A nanobody against Bardet-Biedl syndrome 4 protein

An aspartate places its negative charge among alanine, isoleucine and valine side chains on a helical stretch of Bardet-Biedl syndrome 4 protein from Aculeata, our target. The binder is a nanobody of 125 residues. All structures and outcomes here come from a structural model, so they are plausible predictions that no experiment has checked.

Target sequence: MSCVSSCNLGIVFLTTGQPASAAIYLCAAVSAEPKNPTPYLLLGLALKRLDDLEGAERSLTKAHALAPQDPLILINYAVVLDTRGKQANATEILTALNDIMAVVDVDTQISQMAKKLSKKLQREKTEVNTNQELSAAESEERQLSADEV

Starting nanobody: QVQLVESGGGSVQAGGSLRLSCVASGDIDSLYMVGWFRQAPGKEREGVAALFIRSRNTYYADSVKGRFTVSLDNAKNTVYLQMNSLKPEDTALYYCAAALTGEGSLTREEKMQYWGQGTQVTVSA

Predicted structure:
Amino acid sequence: MSCVSSCNLGIVFLTTGQPASAAIYLCAAVSAEPKNPTPYLLLGLALKRLDDLEGAERSLTKAHALAPQDPLILINYAVVLDTRGKQANATEILTALNDIMAVVDVDTQISQMAKKLSKKLQREKTEVNTNQELSAAESEERQLSADEV
Amino acid sequence: QVQLVESGGGSVQAGGSLRLSCVASGDIDSLYMVGWFRQAPGKEREGVAALFIRSRNTYYADSVKGRFTVSLDNAKNTVYLQMNSLKPEDTALYYCAAALTGEGSLTREEKMQYWGQGTQVTVSA
Repeated sequence: MSCVSSCNLGIVFLTTGQPASAAIYLCAAVSAEPKNPTPYLLLGLALKRLDDLEGAERSLTKAHALAPQDPLILINYAVVLDTRGKQANATEILTALNDIMAVVDVDTQISQMAKKLSKKLQREKTEVNTNQELSAAESEERQLSADEV
Repeated sequence: QVQLVESGGGSVQAGGSLRLSCVASGDIDSLYMVGWFRQAPGKEREGVAALFIRSRNTYYADSVKGRFTVSLDNAKNTVYLQMNSLKPEDTALYYCAAALTGEGSLTREEKMQYWGQGTQVTVSA
């Protein structure tokens, strides 16, 4: 079965809510054309729906390496990185996407996903800074209390 | 608050070179991007080059790719546009523009927050 046929079946299975079947055909597609970024992107989407986030990240990492400026790859890669708790890496990828969106028009869905993720990452960064400040203040308070005793 | 001042415009014959400067008052590292725009007589203003301050990525319109180079000198708070192999169709008023975060665009100039007053470049045949 050709890579095109395997990708088309993968897309059909993804759009009909069958990510396990999609992953089977997309694994065949990446084996047939290992330098084609598209089946790696689609496989990453299928694996994410199966809650195999480590596999999704591996597949999207390969897609990104093969097509580092593709907006659809960039947004899906950043989302998986954020979901896996790799917020700094997600921010780097989102910055690259924002630079591309400043110079080319992208599908509105991609720009809306990028805005949503940007807000989520900023909120998460604020929460981490607040927790670090509270932990530092608690450590300082405990040390001062120990000195007084 | 950022103010932008362009300089380096002038007249040159075709095939010549000019270097434009855009000096930013304030902290240039607070900017997301700096773009160069130009407006030829009777035409709409168009973006020709961009520099993304944090990532250091650059972009060039097809009409200037390979001839123009944008660069940053952090110590002087200055973005340069080196224009080589100039053509008469490069004749325009050149503007430096900047955006702070998230929404700058070379294709949608209303997304740029700060603008210089422009410097004239004239290229004679």

Residues are numbered sequentially along each chain, without an antibody numbering scheme. Every mutation is in the binder, and each mutant is compared with the parent, meaning the best design so far. The model cannot place the starting nanobody on the target with confidence.

Can I order Q113D, which makes CDR3's Gln113 acidic, without worrying about losing binding? Gln113 has no known target partner. No, predicted binding drops. The mutant's position is just as uncertain as the parent's, so contacts offer no explanation.

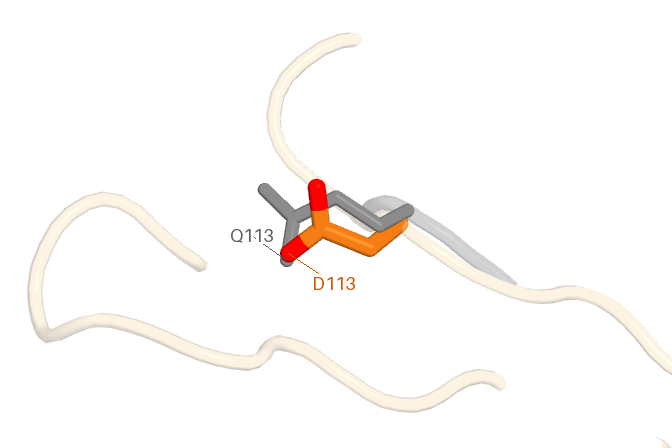
Q113D, with no target residue near enough to draw; close-ups show old side chains in gray, new ones in orange and target residues in blue. Dashes in these pictures mark polar contacts in a single prediction; the text follows the consensus of the predictions, so the two can differ.

How would you characterise Y59D/L106I, where neither Tyr59 in CDR2 nor Leu106 in CDR3 has an established contact? Unfavourable: modelled binding suffers. There is still no reliable placement, and either mutation could be responsible.

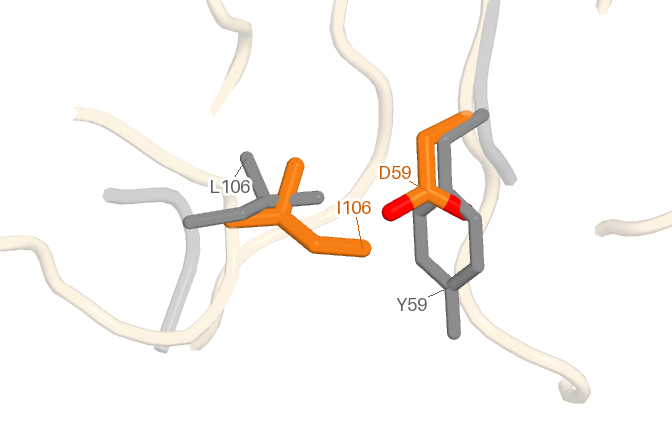
Y59D/L106I, with no target residue close enough to show.

Does Y59W/S105T, made at that same tyrosine and at the equally unplaced Ser105 of CDR3, weaken the predicted hold? No, the predicted hold becomes far firmer, and this mutant is the new parent. The nanobody now docks convincingly, with Trp59 lying against target Gln69, Ile100, Val103 and Val104. A broad aromatic ring plausibly suits this mostly greasy patch. Thr105 makes no lasting contact, and this comparison alone cannot divide the credit.

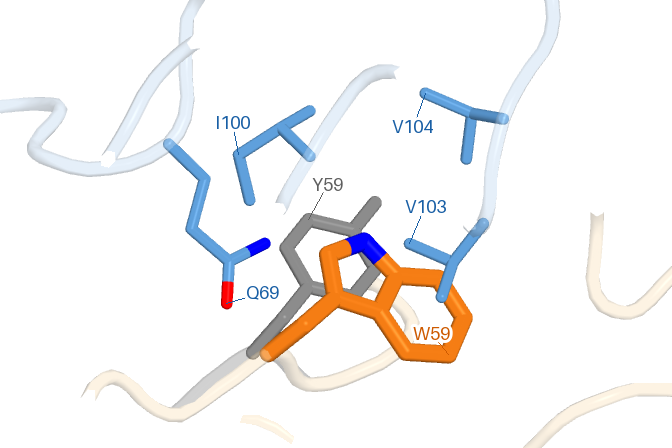
Y59W beside target Gln69, Ile100, Val103 and Val104.

Which way does affinity move with W59Y, which restores tyrosine where Trp59 covers those four target residues? Sharply downward, the model predicts. The docking becomes uncertain, so S105T alone is not enough. In this particular sequence, the larger ring seems to help settle the nanobody on the patch.

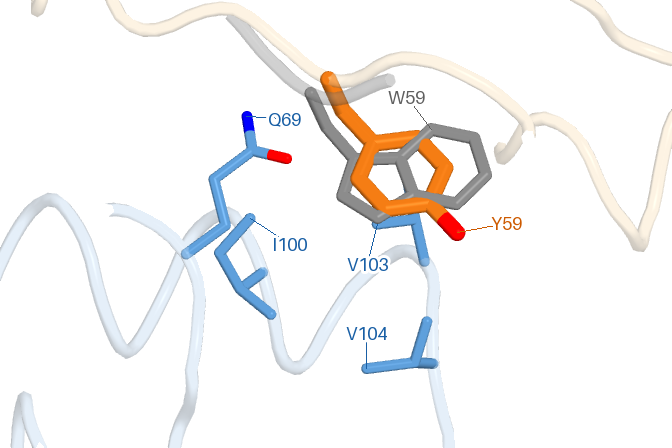
W59Y near target Gln69, Ile100, Val103 and Val104.

Does T105S, which removes a methyl group from a binder residue with no lasting target contact, enhance predicted binding? No, computed binding falls greatly, and the model loses its placement. The parent therefore needs both of its mutations. Contacts do not explain the threonine's value, though its branched side chain might steady CDR3.

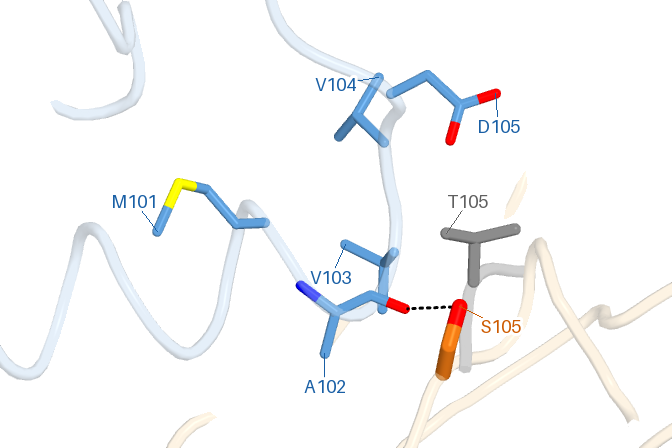
T105S with the target stretch from Met101 to Asp105.

Can I safely order N57S, given that CDR2's Asn57 rests on target Ala96 and hydrogen-bonds to target Asp99? No, binding is expected to drop steeply. No dependable interface remains. Serine can also donate a hydrogen bond, but it is probably too short to reach the aspartate and cover the alanine as asparagine does.

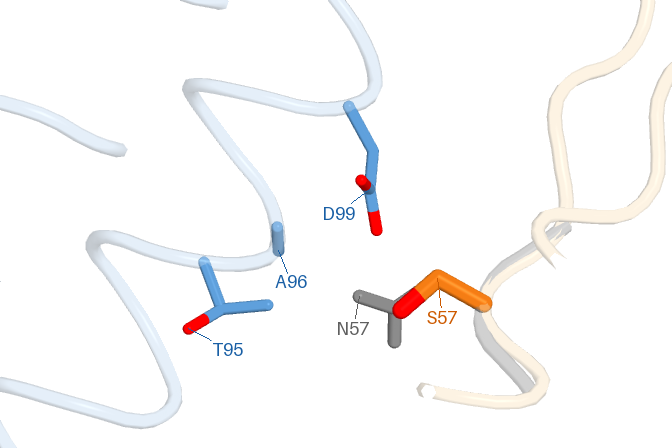
N57S laid onto the parent's pose, near target Thr95, Ala96 and Asp99.

What is the effect of Y32P/T58L/L106E? In the parent, CDR1's Tyr32 hydrogen-bonds to target Asp99 and leans on target Ala102, while Thr58 grazes target Gln69 and Leu106 grazes that same alanine. The effect is very unfavourable: predicted binding suffers badly, and the docking is no longer trustworthy. Proline lacks both the ring face and the hydroxyl of tyrosine, making it a likely suspect, but the other mutations may share the blame.

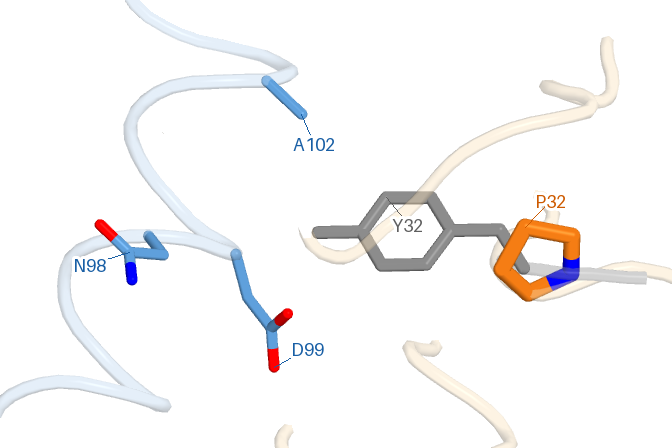
Y32P beside target Asn98, Asp99 and Ala102.

Does Y32F, which removes only the hydroxyl from the tyrosine touching target Asp99 and Ala102, reduce the hold? Yes, the modelled hold is reduced. The nanobody stays docked and Phe32 still meets the alanine, but the hydrogen bond is gone. This suggests that the ring supports the fit while the hydroxyl adds a useful link to the aspartate.

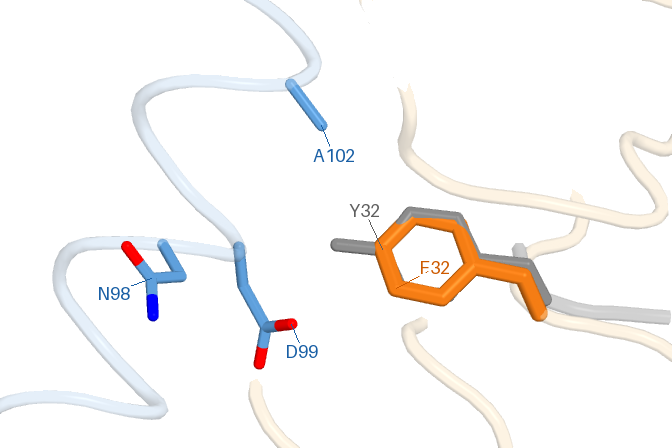
Y32F beside target Asn98, Asp99 and Ala102.

Where does affinity go with Y32I/F52V, which replaces that tyrosine along with CDR2's Phe52, a ring pressed against target Asp99 and Val103? Far downward, by prediction. The model can no longer seat the binder. Two smaller, branched side chains probably cover the helix poorly and offer the aspartate no hydrogen bond, although their separate costs are unknown.

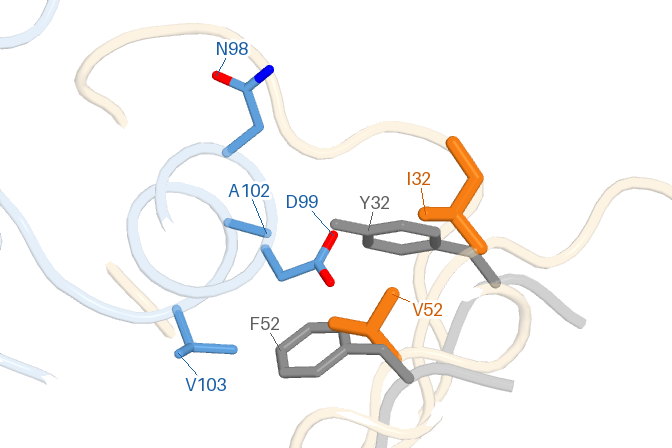
Y32I/F52V with target Asn98, Asp99, Ala102 and Val103.

Does D29S/I53L/W59Y enhance binding, when Asp29 and Ile53 have no stable target contacts and Trp59 spans target Gln69, Ile100, Val103 and Val104? No, predicted binding is reduced. Yet the nanobody remains docked, with Tyr59 touching the same four residues, so tyrosine can serve here in a suitable background. Ser29 and Leu53 gain no partners. Elsewhere, binder Tyr32, Met33 and Asn57 lose their packing against target Ala102, Val103 and Ala96, respectively. That looser fit may explain the decline, but it cannot be traced to one mutation.

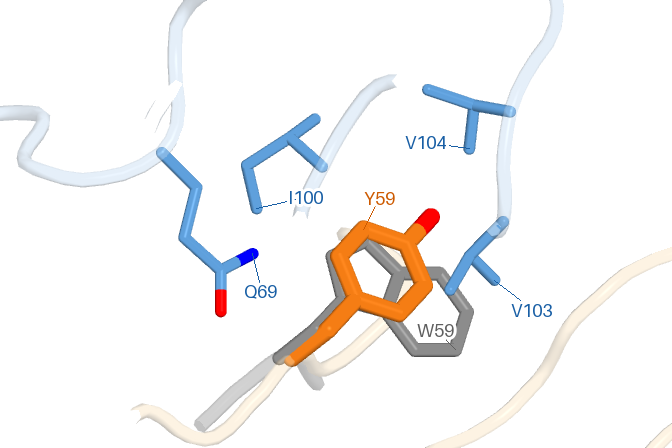
W59Y against target Gln69, Ile100, Val103 and Val104.

Can I order F52W/T107F without risking binding? Phe52 lies on target Asp99 and Val103, whereas CDR3's Thr107 has no regular partner. No, a large loss of binding is predicted. The placement becomes unreliable. Tryptophan may be too bulky for the space at 52, although the added ring at 107 could also be the trouble.

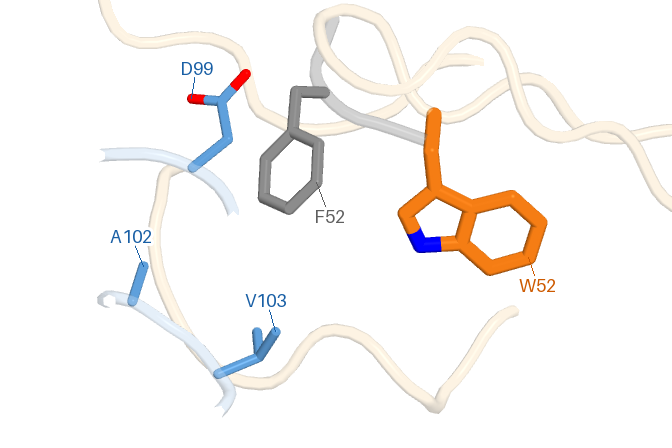
F52W near target Asp99, Ala102 and Val103.

How would you describe F52H/G102A/G104R, which changes that phenylalanine and the binder's Gly102 and Gly104, in light touch with target Ala102 and Met101, respectively? Strongly unfavourable: computed binding suffers, and no convincing arrangement emerges. Histidine is a more polar neighbour for the target's valine, and replacing glycines may restrict how CDR3 bends. Either could matter.

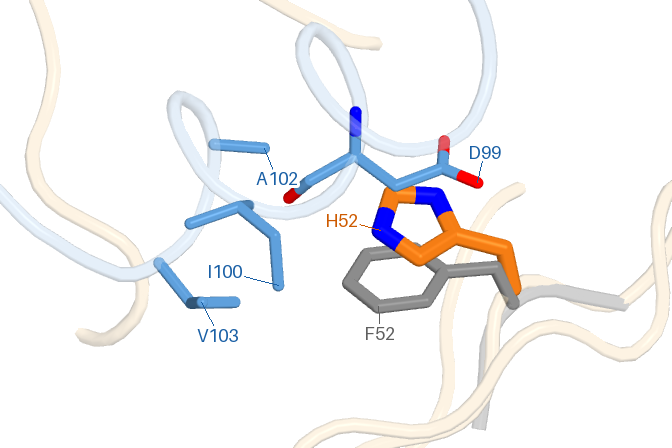
F52H laid onto the parent's pose, with target Asp99, Ile100, Ala102 and Val103.

Does F52L, altering only the ring that lies on target Asp99 and Val103, loosen the hold? Yes, the predicted hold is much weaker, and the docking is again in doubt. Leucine is greasy too, so greasiness alone seems insufficient. Taken with the valine, tryptophan and histidine mutants, this points to a preference for phenylalanine's size and flat, nonpolar face.

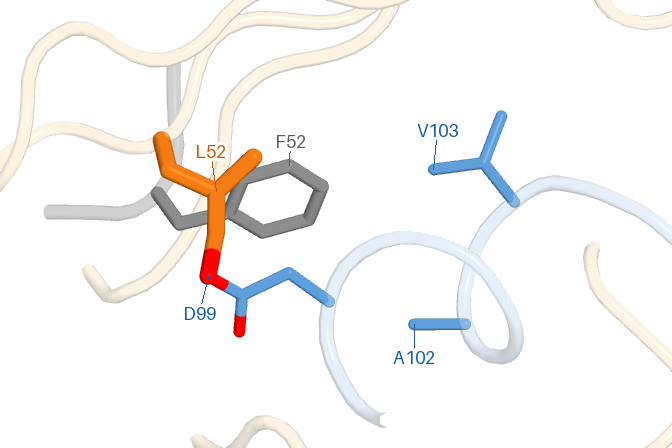
F52L near target Asp99, Ala102 and Val103.

Which direction does affinity take with R108W, where CDR3's Arg108 forms a salt bridge with target Asp105? Upward, the model predicts, and this mutant becomes the parent. The salt bridge disappears and Trp108 settles against target Val103, while binder Met33 loses its contact with that valine. Covering a greasy side chain may be worth more here than a charge pair that water can compete for.

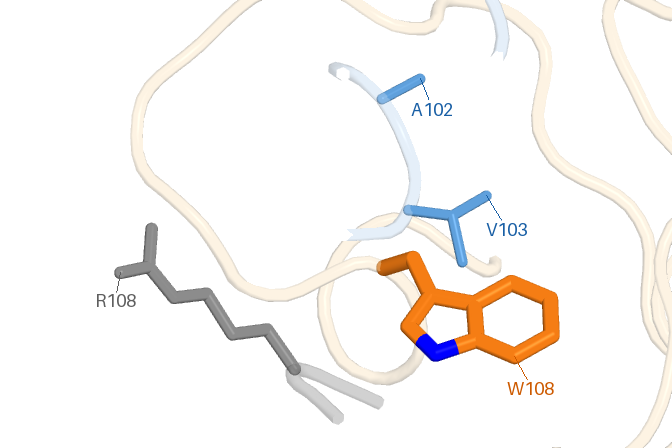
R108W beside target Ala102 and Val103.

Does V34I/T58Q/W59Y enhance binding? Val34 in CDR1 has no consistent target contact, Thr58 brushes target Gln69 and Ile100, and Trp59 covers those two plus Val103 and Val104. Yes, predicted binding improves, and all three mutations are kept. Ile34 still has no partner, Gln58 brushes the same pair, and Tyr59 keeps all four contacts. Binder Met33 regains target Val103, perhaps because its new neighbour or the smaller ring adjusts the fit. No single mutation can take the credit, but tyrosine evidently suits position 59 in this background.

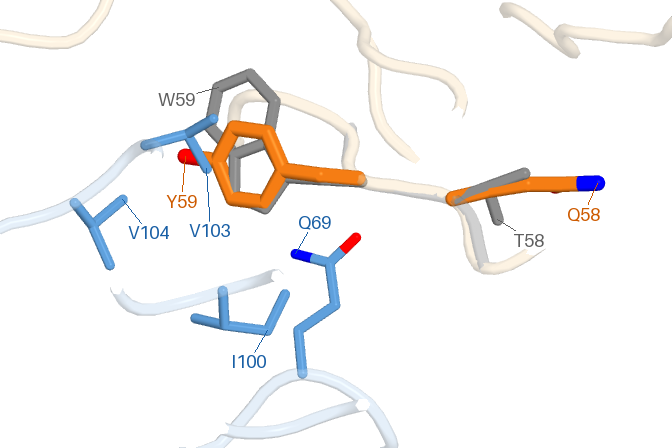
T58Q/W59Y with target Gln69, Ile100, Val103 and Val104.

That mutant is the best design overall, with a confidently modelled interface and far better predicted binding than the start. It carries V34I/T58Q/S105T/R108W, with position 59 back at its original tyrosine.

Final nanobody: QVQLVESGGGSVQAGGSLRLSCVASGDIDSLYMIGWFRQAPGKEREGVAALFIRSRNQYYADSVKGRFTVSLDNAKNTVYLQMNSLKPEDTALYYCAAALTGEGTLTWEEKMQYWGQGTQVTVSA

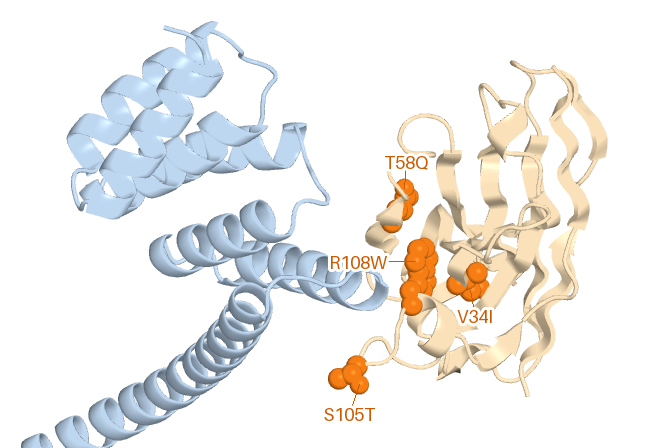
The whole final complex, with the target pale blue, the binder pale orange and side chains that differ from the start as orange spheres.

The predictions favor a binder that surrounds target Asp99 with hydrogen-bond donors and covers the greasy patch around target Val103. Binder Tyr32, Ser55 and Asn57 supply the donors, with Tyr32 and Asn57 also resting on target Ala102 and Ala96. Binder Met33, Phe52, Tyr59 and Trp108 gather on Val103. Position 59 calls for an aromatic ring that also reaches target Gln69, Ile100 and Val104, with the choice of tyrosine or tryptophan depending on the rest of the sequence. Two further hydrogen bonds join the backbone of binder Tyr60 to target Gln69, and binder Lys111 to the backbone of target Ala102.

On the binder, the model favors phenylalanine at 52, tryptophan over arginine at 108, and threonine over serine at 105, even though that threonine has no lasting contact. It argues against removing the hydroxyl at 32, shortening Asn57, or trading the ring at 52 for a branched side chain.